How do you get a grip on a patch of protein where leucines sit among glycines, small polar side chains and a few charges? Greasy surface is best covered, yet every polar group covered along with it gives up water and needs a new partner. That is the problem posed by a site of strands and loops on the type IV pilus biogenesis protein PilP, from Eubacteriales.

Here is the target: MTKRMKLLMLTLGVLAVGTSAYAAKGDAGSSNDPLVTKSYVDSQIASVSGGGSTAKLESKLAAQEEMISVLTQEINALKQQSSSSYTVVTVPQGSSIVGAQGTEIIVRSGNGLVLASQGGGLQDMTEGTDLLAGSEVPKYHLVIVPREDGRGILATKDLIVMVRGGYNIQ

And here is our starting nanobody: QVQLQESGGGLVQAGGSLRLSCAASGSTISDYFAGWYRQAPGKQREFVAISYEDYTSYAGSVKGRFTISRDNAKNTVYLQMNSLEPEDTAVYYCNVKNANSNYWGQGTQVTVSA

Here is the predicted structure of the unmutated complex.
């Protein structure tokens, strides 16, 4: 764990100990506060200064460092998984799969039409062509979403696709 | 901004027919995917039919009984429903979309009595 994490510790740590009067959504390490906030750290420091001991503060700091380490490892594992593998996704008829920039999609079965934006459609890397609005997406072709602006594939029959990268089903 | 207004719903006996209309205002919808979805009480909204230019596709449960069509001059999408069954009872929603926009109507009730 690098010491960019001291700033994380200062913004994240401690709310749960001294101020668990349910400072709302403020679970340390939660998605609502993924980094320790200055406000949270100031509150915990004030609590210790008011009557605590340095041993108590050191214990809270150690717990926060361990939590940051665990979360960092989990984030890195999720990043590695997402960037290194295809996921099989079912897109029900009438729904769409919309990709993030650079998302790769391979249609394995079913039928889908290109859901294009004003910026264009999808890129068919297997054929070396652009797929325009309303074009049928060929099965077994590697198709790339060039920008994250709502484009993707609208399923006209249930689709089974392999996807690598970010996506949403709509 | 596109606004969609469904009409043509109502009460019909099993075996009957209804024609739903979805009139669009605000912009031309000829370049959009246009479709119909339905939601029965306590169930998730489900796909019924979709149209893009000359392409059409239908849910298996309605294929052969329902026909989607467009009149681009009237900026309107239709759903002709024949041989209706009690299982077709639902609120029917018109949907118009592309990558940038996704519009829904307020829905029209179709009730098919045995």
């Amino acid at each position: 764990m690098t010491k960019r994490m001291k700033l994380l510790m200062l913004t994240l740590g401690v709310l749960a100990v001294g101020t668990s009067a349910y400072a709302a959504k403020g679970d340390a390490g939660s998605s609502n506060d993924p980094l320790v906030t200055k406000s949270y750290v100031d509150s915990q420091i004030a609590s210790v200064s008011g009557g605590g001991s340095t041993a108590k503060l050191e214990s809270k700091l150690a717990a926060q460092e361990e939590m940051i380490s665990v979360l960092t490892q989990e984030i890195n594992a999720l990043k590695q998984q997402s960037s290194s593998s295809y996921t099989v996704v079912t897109v029900p008829q009438g729904s769409s799969i919309v990709g993030a920039q650079g998302t790769e999609i391979i249609v394995r079965s079913g039928n889908g039409l290109v859901l294009a934006s004003q910026g264009g459609g999808l890129q068919d890397m297997t054929e070396g062509t652009d797929l325009l609005a309303g074009s049928e997406v060929p099965k077994y072709h590697l198709v790339i979403v060039p920008r994250e602006d709502g484009r993707g594939i609208l399923a006209t029959k249930d689709l089974i696709v392999m996807v690598r990268g970010g996506y949403n089903i709509q | 901004q596109v606004q969609l207004q469904e009409s043509g719903g109502g009460l019909v006996q099993a075996g009957g027919s209804l024609r739903l209309s979805c009139a669009a205002s605000g912009s031309t919808i000829s370049d959009y995917f246009a479709g119909w979805y339905r939601q029965a009480p306590g169930k998730q909204r489900e796909f019924v039919a979709i149209s893009y230019e000359d392409y059409t596709s239908y849910a298996g449960s309605v294929k052969g009984r329902f026909t989607i069509s467009r009149d681009n001059a009237k900026n309107t999408v239709y759903l002709q429903m024949n041989s209706l069954e009690p299982e077709d009872t639902a609120v029917y929603y018109c949907n118009v979309k592309n990558a940038n926009s996704n519009y829904w109507g307020q829905g029209t009730q179709v009730t098919v009595s045995a």

All the structures and binding outcomes we discuss are computed, not measured. Residues are numbered sequentially along each chain, without an antibody scheme.

At the start, the binder's F33 in CDR1 lies against the target's L113, L115 and L154. CDR2 reaches the target's A133, G134 and T156, CDR3 follows its stretch from L115 to Q118, and the framework's Y37 and F47 meet its G94. Each variant is made from the best design so far, the incumbent, and compared with it.

We begin with S57→F and N98→F together. The binder's S57, in CDR2, rests on the target's T156 and hydrogen-bonds to that residue's backbone and to Q93, while N98, in CDR3, only grazes the target's L115 and A116. With this pair, predicted binding deteriorates sharply. No reliable pose emerges. Two bulky rings may be hard to accommodate, but we cannot assign the loss to either.

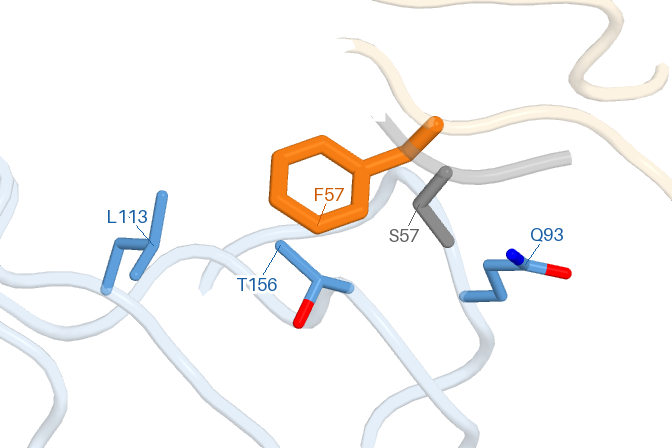
S57→F near target Q93, L113 and T156, with the old side chain gray, the new one orange and the target's residues blue. Each close-up shows one of several predicted models, with close polar atoms joined by dashes; the text goes by what most predictions agree on, which may be fewer bonds.

Next is F33→V, at the CDR1 ring that lies on the target's L113, L115 and L154. By the prediction, this edit probably impairs binding severely. The binder can no longer be placed with confidence. Valine is hydrophobic too, but it is short and presumably cannot span those leucines.

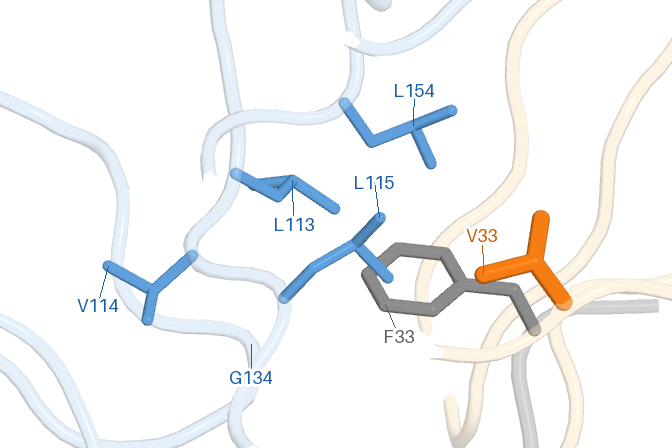
F33→V with target L113, V114, L115, G134 and L154.

Now consider Y58→N in CDR2, where the tyrosine's backbone makes a hydrogen bond to the target's Q93. Carrying this edit, the binder is predicted to bind much like the incumbent, so we keep the starting design. Asparagine makes the same bond, which makes sense for a contact that uses only the binder's main chain.

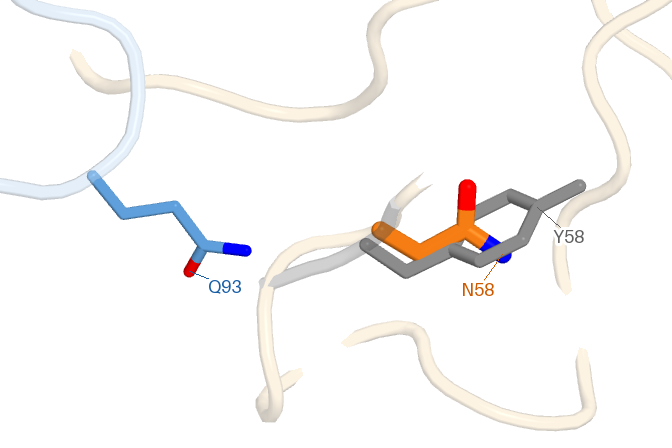
Y58→N beside target Q93.

Also in CDR2, Y55→F removes a hydroxyl group. The tyrosine leans on the target's L113 and T156 and hydrogen-bonds to T156. Seemingly, this variant's modelled affinity is higher, and it becomes the incumbent. F55 keeps both packing partners without the hydrogen bond. Perhaps that bond never repaid the cost of taking the hydroxyl out of water.

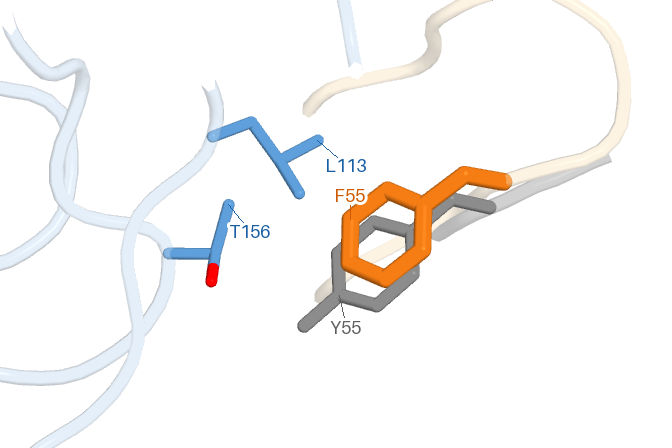
Y55→F with target L113 and T156.

With F55 in place, we turn to Y52→N. This CDR2 tyrosine covers A133 and G134 in a target loop. The computed verdict is a large loss. Asparagine merely brushes the target's L113 and G134, and the binder's K97 comes away from the target's L154. Alanine and glycine leave a loop's backbone accessible, and a broad ring probably lies against it far better than a small amide.

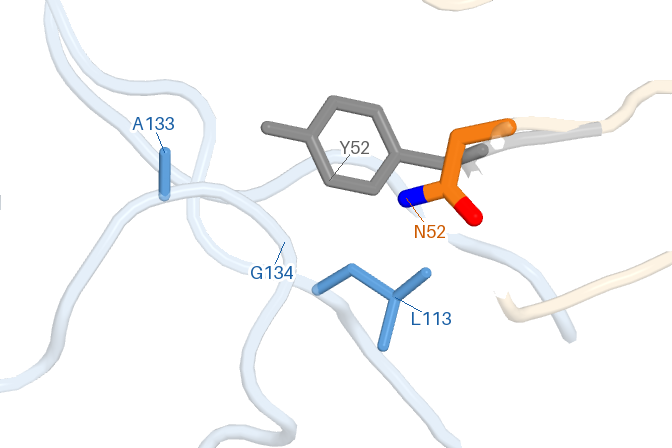
Y52→N with target L113, A133 and G134.

What about F33→L? In the incumbent, this ring touches the target's L113, V114, L115 and L154. All told, the variant is predicted to bind much more weakly. There is no trustworthy pose to inspect, but leucine is longer than valine and still falls short, which suggests that the ring's breadth or flatness matters.

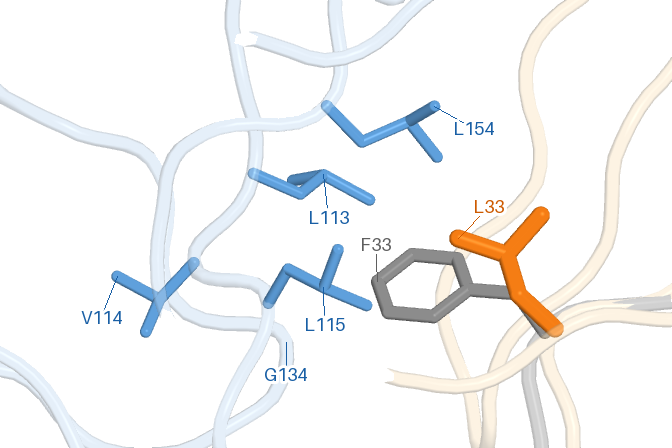
F33→L among target L113, V114, L115, G134 and L154.

Now come two edits, S57→E in CDR2 and K97→R in CDR3. At this stage S57 sits against the target's T156 and bonds to its backbone, while K97 lies on the target's L154. With these edits, predicted binding improves, and both join F55 in the incumbent.

E57 gives up the hydrogen bond but contacts the target's T156 and K157, forming a salt bridge with the lysine. R97 stays on L154 and adds a hydrogen bond to the target's S96. Charge pairing and arginine's longer reach are both plausible contributors, and this variant does not separate them.

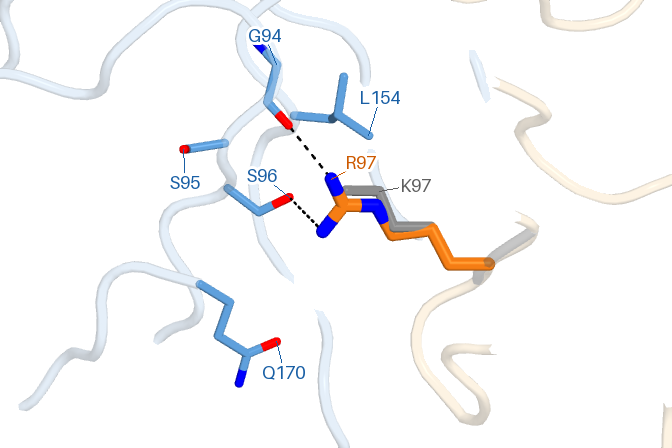
K97→R with target G94, S95, S96, L154 and Q170.

I50→V trims a carbon from a CDR2 residue that touches the target's L154. In the prediction, this probably makes little difference to binding, and I50 stays. Valine only skims the target's L154 and T156, so close packing from this position seems to contribute little.

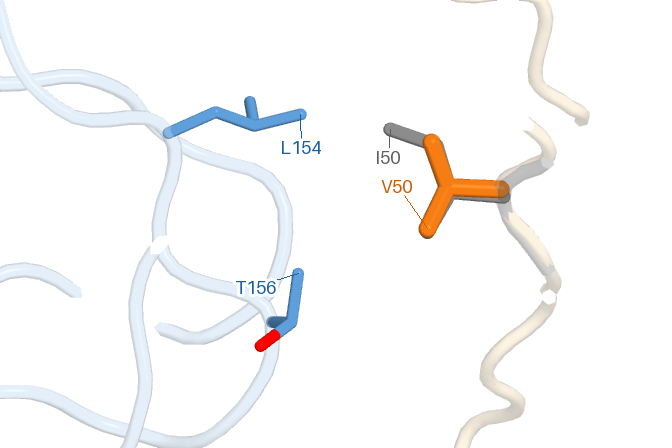
I50→V near target L154 and T156.

F55→D puts a carboxylate where the binder's ring meets the target's L113 and T156. Carrying it, the binder is expected to bind far worse than the incumbent. Aspartate finds no lasting contact. The binder's E57 also loses its salt bridge to the target's K157, although the binder's K63 no longer sits close to that like charge. A short, charged group is probably a poor cover for leucine, and the disturbance appears to spread.

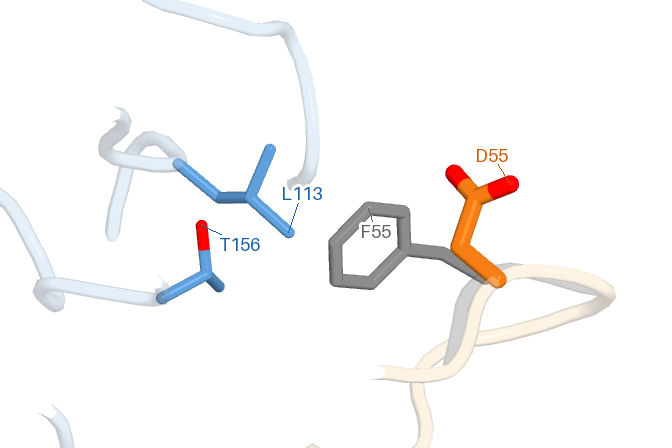
F55→D with target L113 and T156.

Take F33→M together with N98→I. The binder's F33 rests on the target's three leucines, while N98 has only glancing contact with the target's L115 and A116. This variant's computed affinity appears to be far lower. It yields no dependable pose. Losing the ring would fit what we have seen, but the isoleucine could share the blame.

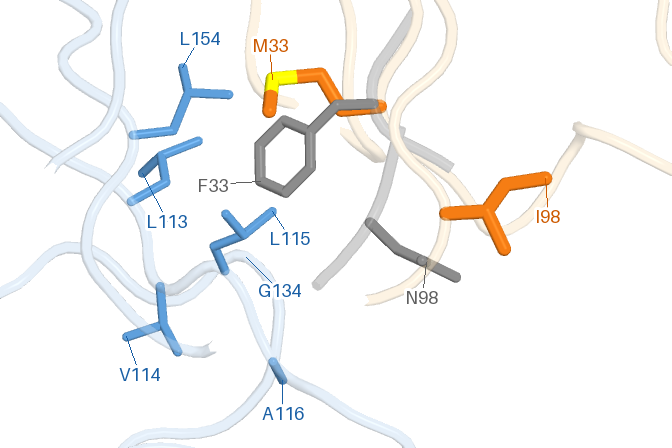
F33→M and N98→I laid onto the earlier design's pose, with target L113, V114, L115, A116, G134 and L154.

R97→L replaces the CDR3 arginine that bonds to the target's S96 and lies along its L154. The predicted verdict is neutral, so R97 stays. Leucine loses those contacts and settles against the target's L115. Either the new hydrophobic contact compensates, or the arginine's contacts were worth little. In both readings, a positive charge here looks dispensable.

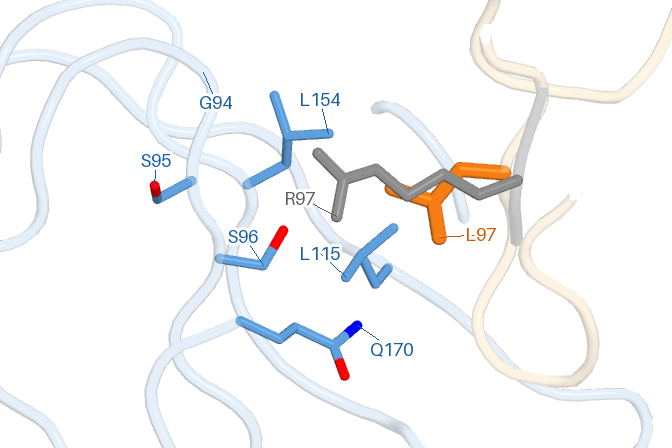
R97→L with target G94, S95, S96, L115, L154 and Q170.

Here is F33→M with a different companion, A59→Y. The ring covers the target's L113, L115 and L154, and A59, in CDR2, scarcely reaches the target's Q93. Altogether, the variant is modelled as binding much more weakly.

Methionine keeps L115 and L154 but misses L113, and Y59 still hardly touches Q93. Elsewhere, the binder's R97 gains the target's L115, and E57 stops packing against the target's K157. Incomplete cover of the leucines is a reasonable guess, though neither edit is isolated.

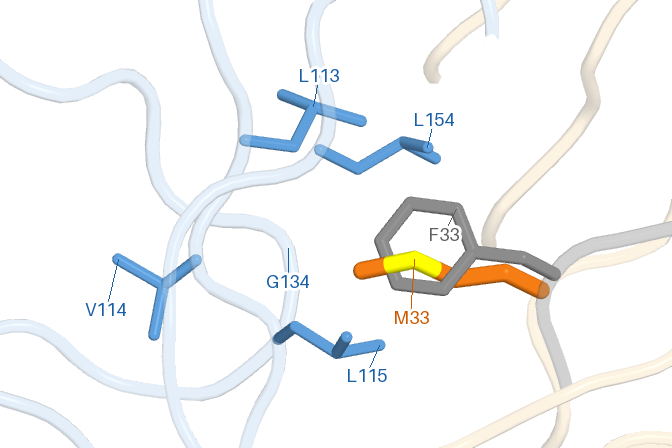
F33→M with target L113, V114, L115, G134 and L154.

F55→G removes the side chain that lies on the target's L113 and T156. According to the prediction, this probably impairs binding a great deal. Glycine holds no steady contact. The binder's Y52 leaves the target's A133 and G134 for L113, and the backbone hydrogen bond between binder A99 and target A116 disappears. So the ring at 55 may also help keep other parts of the interface in register.

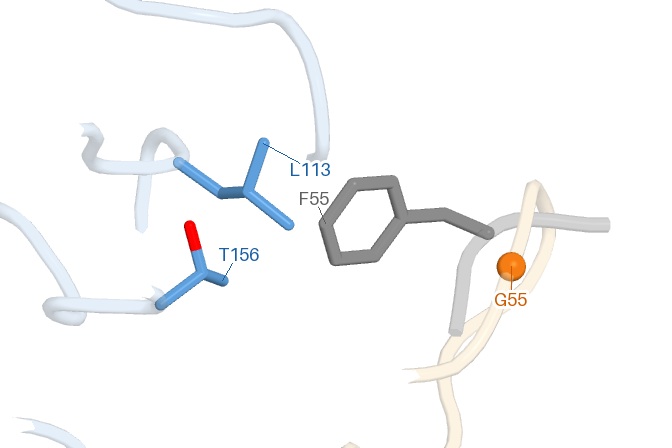
F55→G beside target L113 and T156.

Now pair F55→L with R97→G. The ring contacts the target's L113 and T156, and the arginine its S96 and L154. Carrying both edits, the binder is predicted to bind far worse than the incumbent. No convincing pose is found. Leucine may fit poorly where a ring was, and glycine may loosen CDR3, but we cannot tell these effects apart.

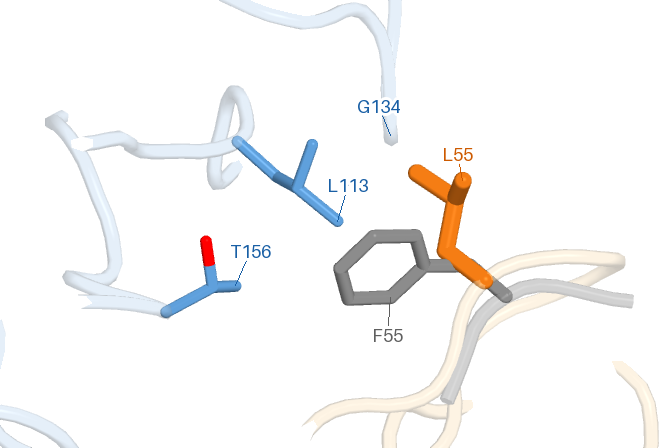
F55→L laid onto the earlier design's pose, with target L113, G134 and T156.

F33→L returns, now in a binder with E57 and R97, where the ring sits on the target's L113, L115 and L154. Seemingly, predicted affinity is again much lower. This time we have a pose: L33 reaches L115 and L154 but not L113, and the binder's R97 picks up L115. Methionine leaves the same gap, which suggests that the ring's value lies in spanning the whole patch.

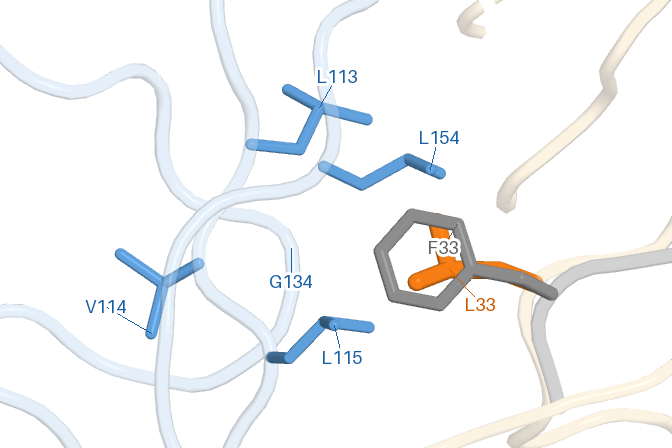
F33→L with target L113, V114, L115, G134 and L154.

F33→N offers a small amide to the same target leucines that the ring covers. The computed verdict is a heavy loss. The binder's placement becomes uncertain, so we have only chemistry to go on: asparagine probably lacks both the reach and the nonpolar surface for this patch.

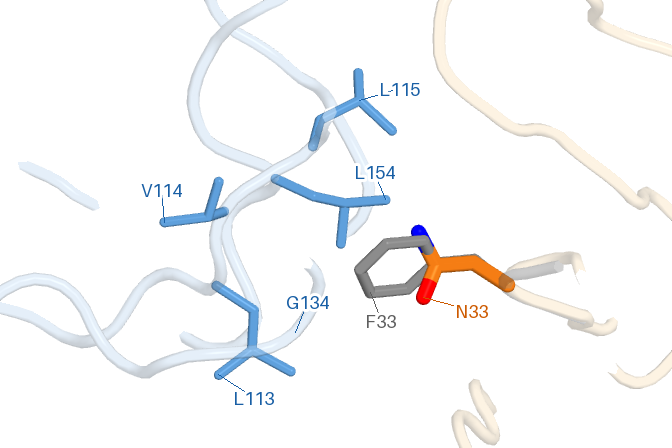
F33→N laid onto the earlier design's pose, with target L113, V114, L115, G134 and L154.

F55→H exchanges one ring for another at the binder's contact with target L113 and T156. On the whole, the variant is predicted to bind more weakly, though the drop is smaller than with aspartate or glycine. Histidine keeps L113 and loses T156. A smaller, more polar ring apparently does only part of the job.

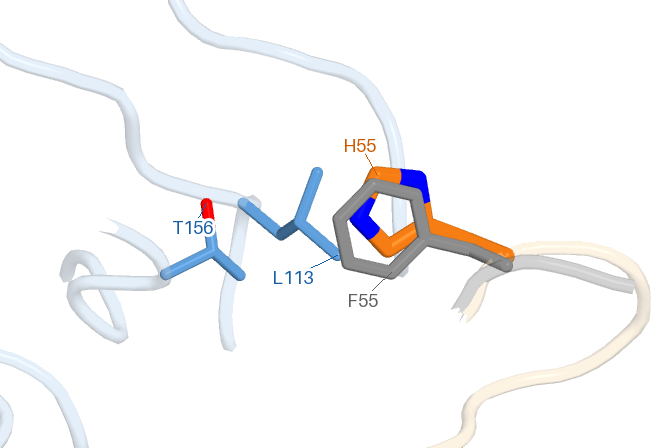
F55→H with target L113 and T156.

Over in CDR3 we have N100→E. The asparagine rests against the target's S117 and hydrogen-bonds to the backbone of its Q118. With this edit, predicted binding improves, and the variant becomes the incumbent. Glutamate makes the same contacts, so they do not explain the gain. Its charge or extra length might help, but that is conjecture.

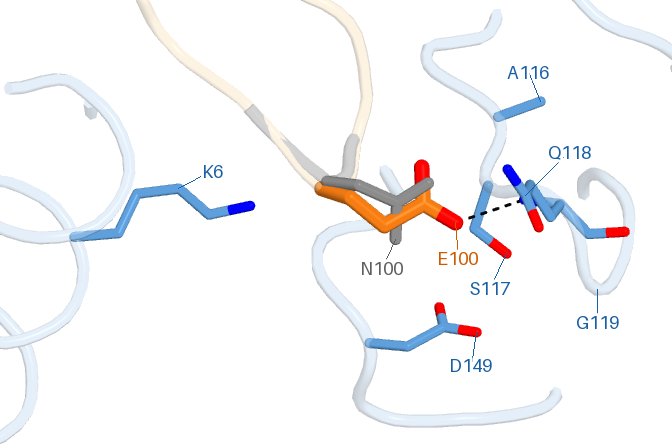
N100→E with target K6, A116, S117, Q118, G119 and D149.

That incumbent is the best design overall. It carries Y55→F, S57→E, K97→R and N100→E, has a confidently modelled interface, and is predicted to bind far better than the start.

Here is its sequence: QVQLQESGGGLVQAGGSLRLSCAASGSTISDYFAGWYRQAPGKQREFVAISYEDFTEYAGSVKGRFTISRDNAKNTVYLQMNSLEPEDTAVYYCNVRNAESNYWGQGTQVTVSA

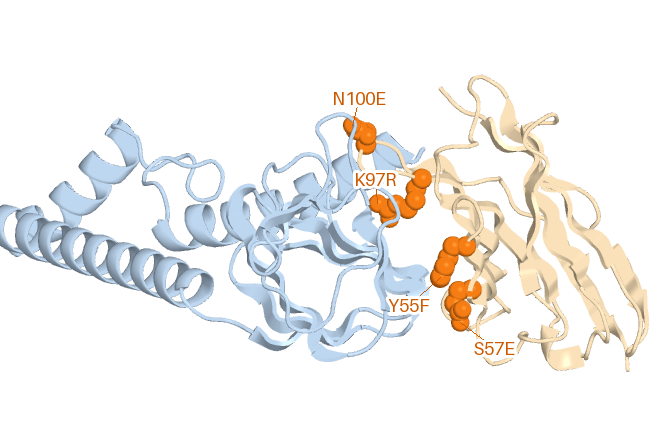
The whole final complex, with the target pale blue, the binder pale orange and the side chains that differ from the start as orange spheres.

So what does this target want from a binder? Above all, the predictions favor aromatic rings: phenylalanine at 33 across the target's L113, L115 and L154, phenylalanine at 55 against its L113 and T156, and tyrosine at 52 over its A133 and G134. Around them, they favor glutamate at 100, beside the target's S117 and Q118, and glutamate at 57, facing its K157, though E57 shows its benefit only in company with K97→R.

There is more freedom elsewhere in the binder. R97, which in the final model bonds to the target's Q170, can give way to leucine, while 50 accepts valine and 58 accepts asparagine. The binder's Y37, F47 and A99 also contact the target, but their preferences remain untested.

What the predictions argue against is giving up those rings. Avoid smaller side chains at 33, even greasy ones, a small amide at 52, and a polar or missing side chain at 55.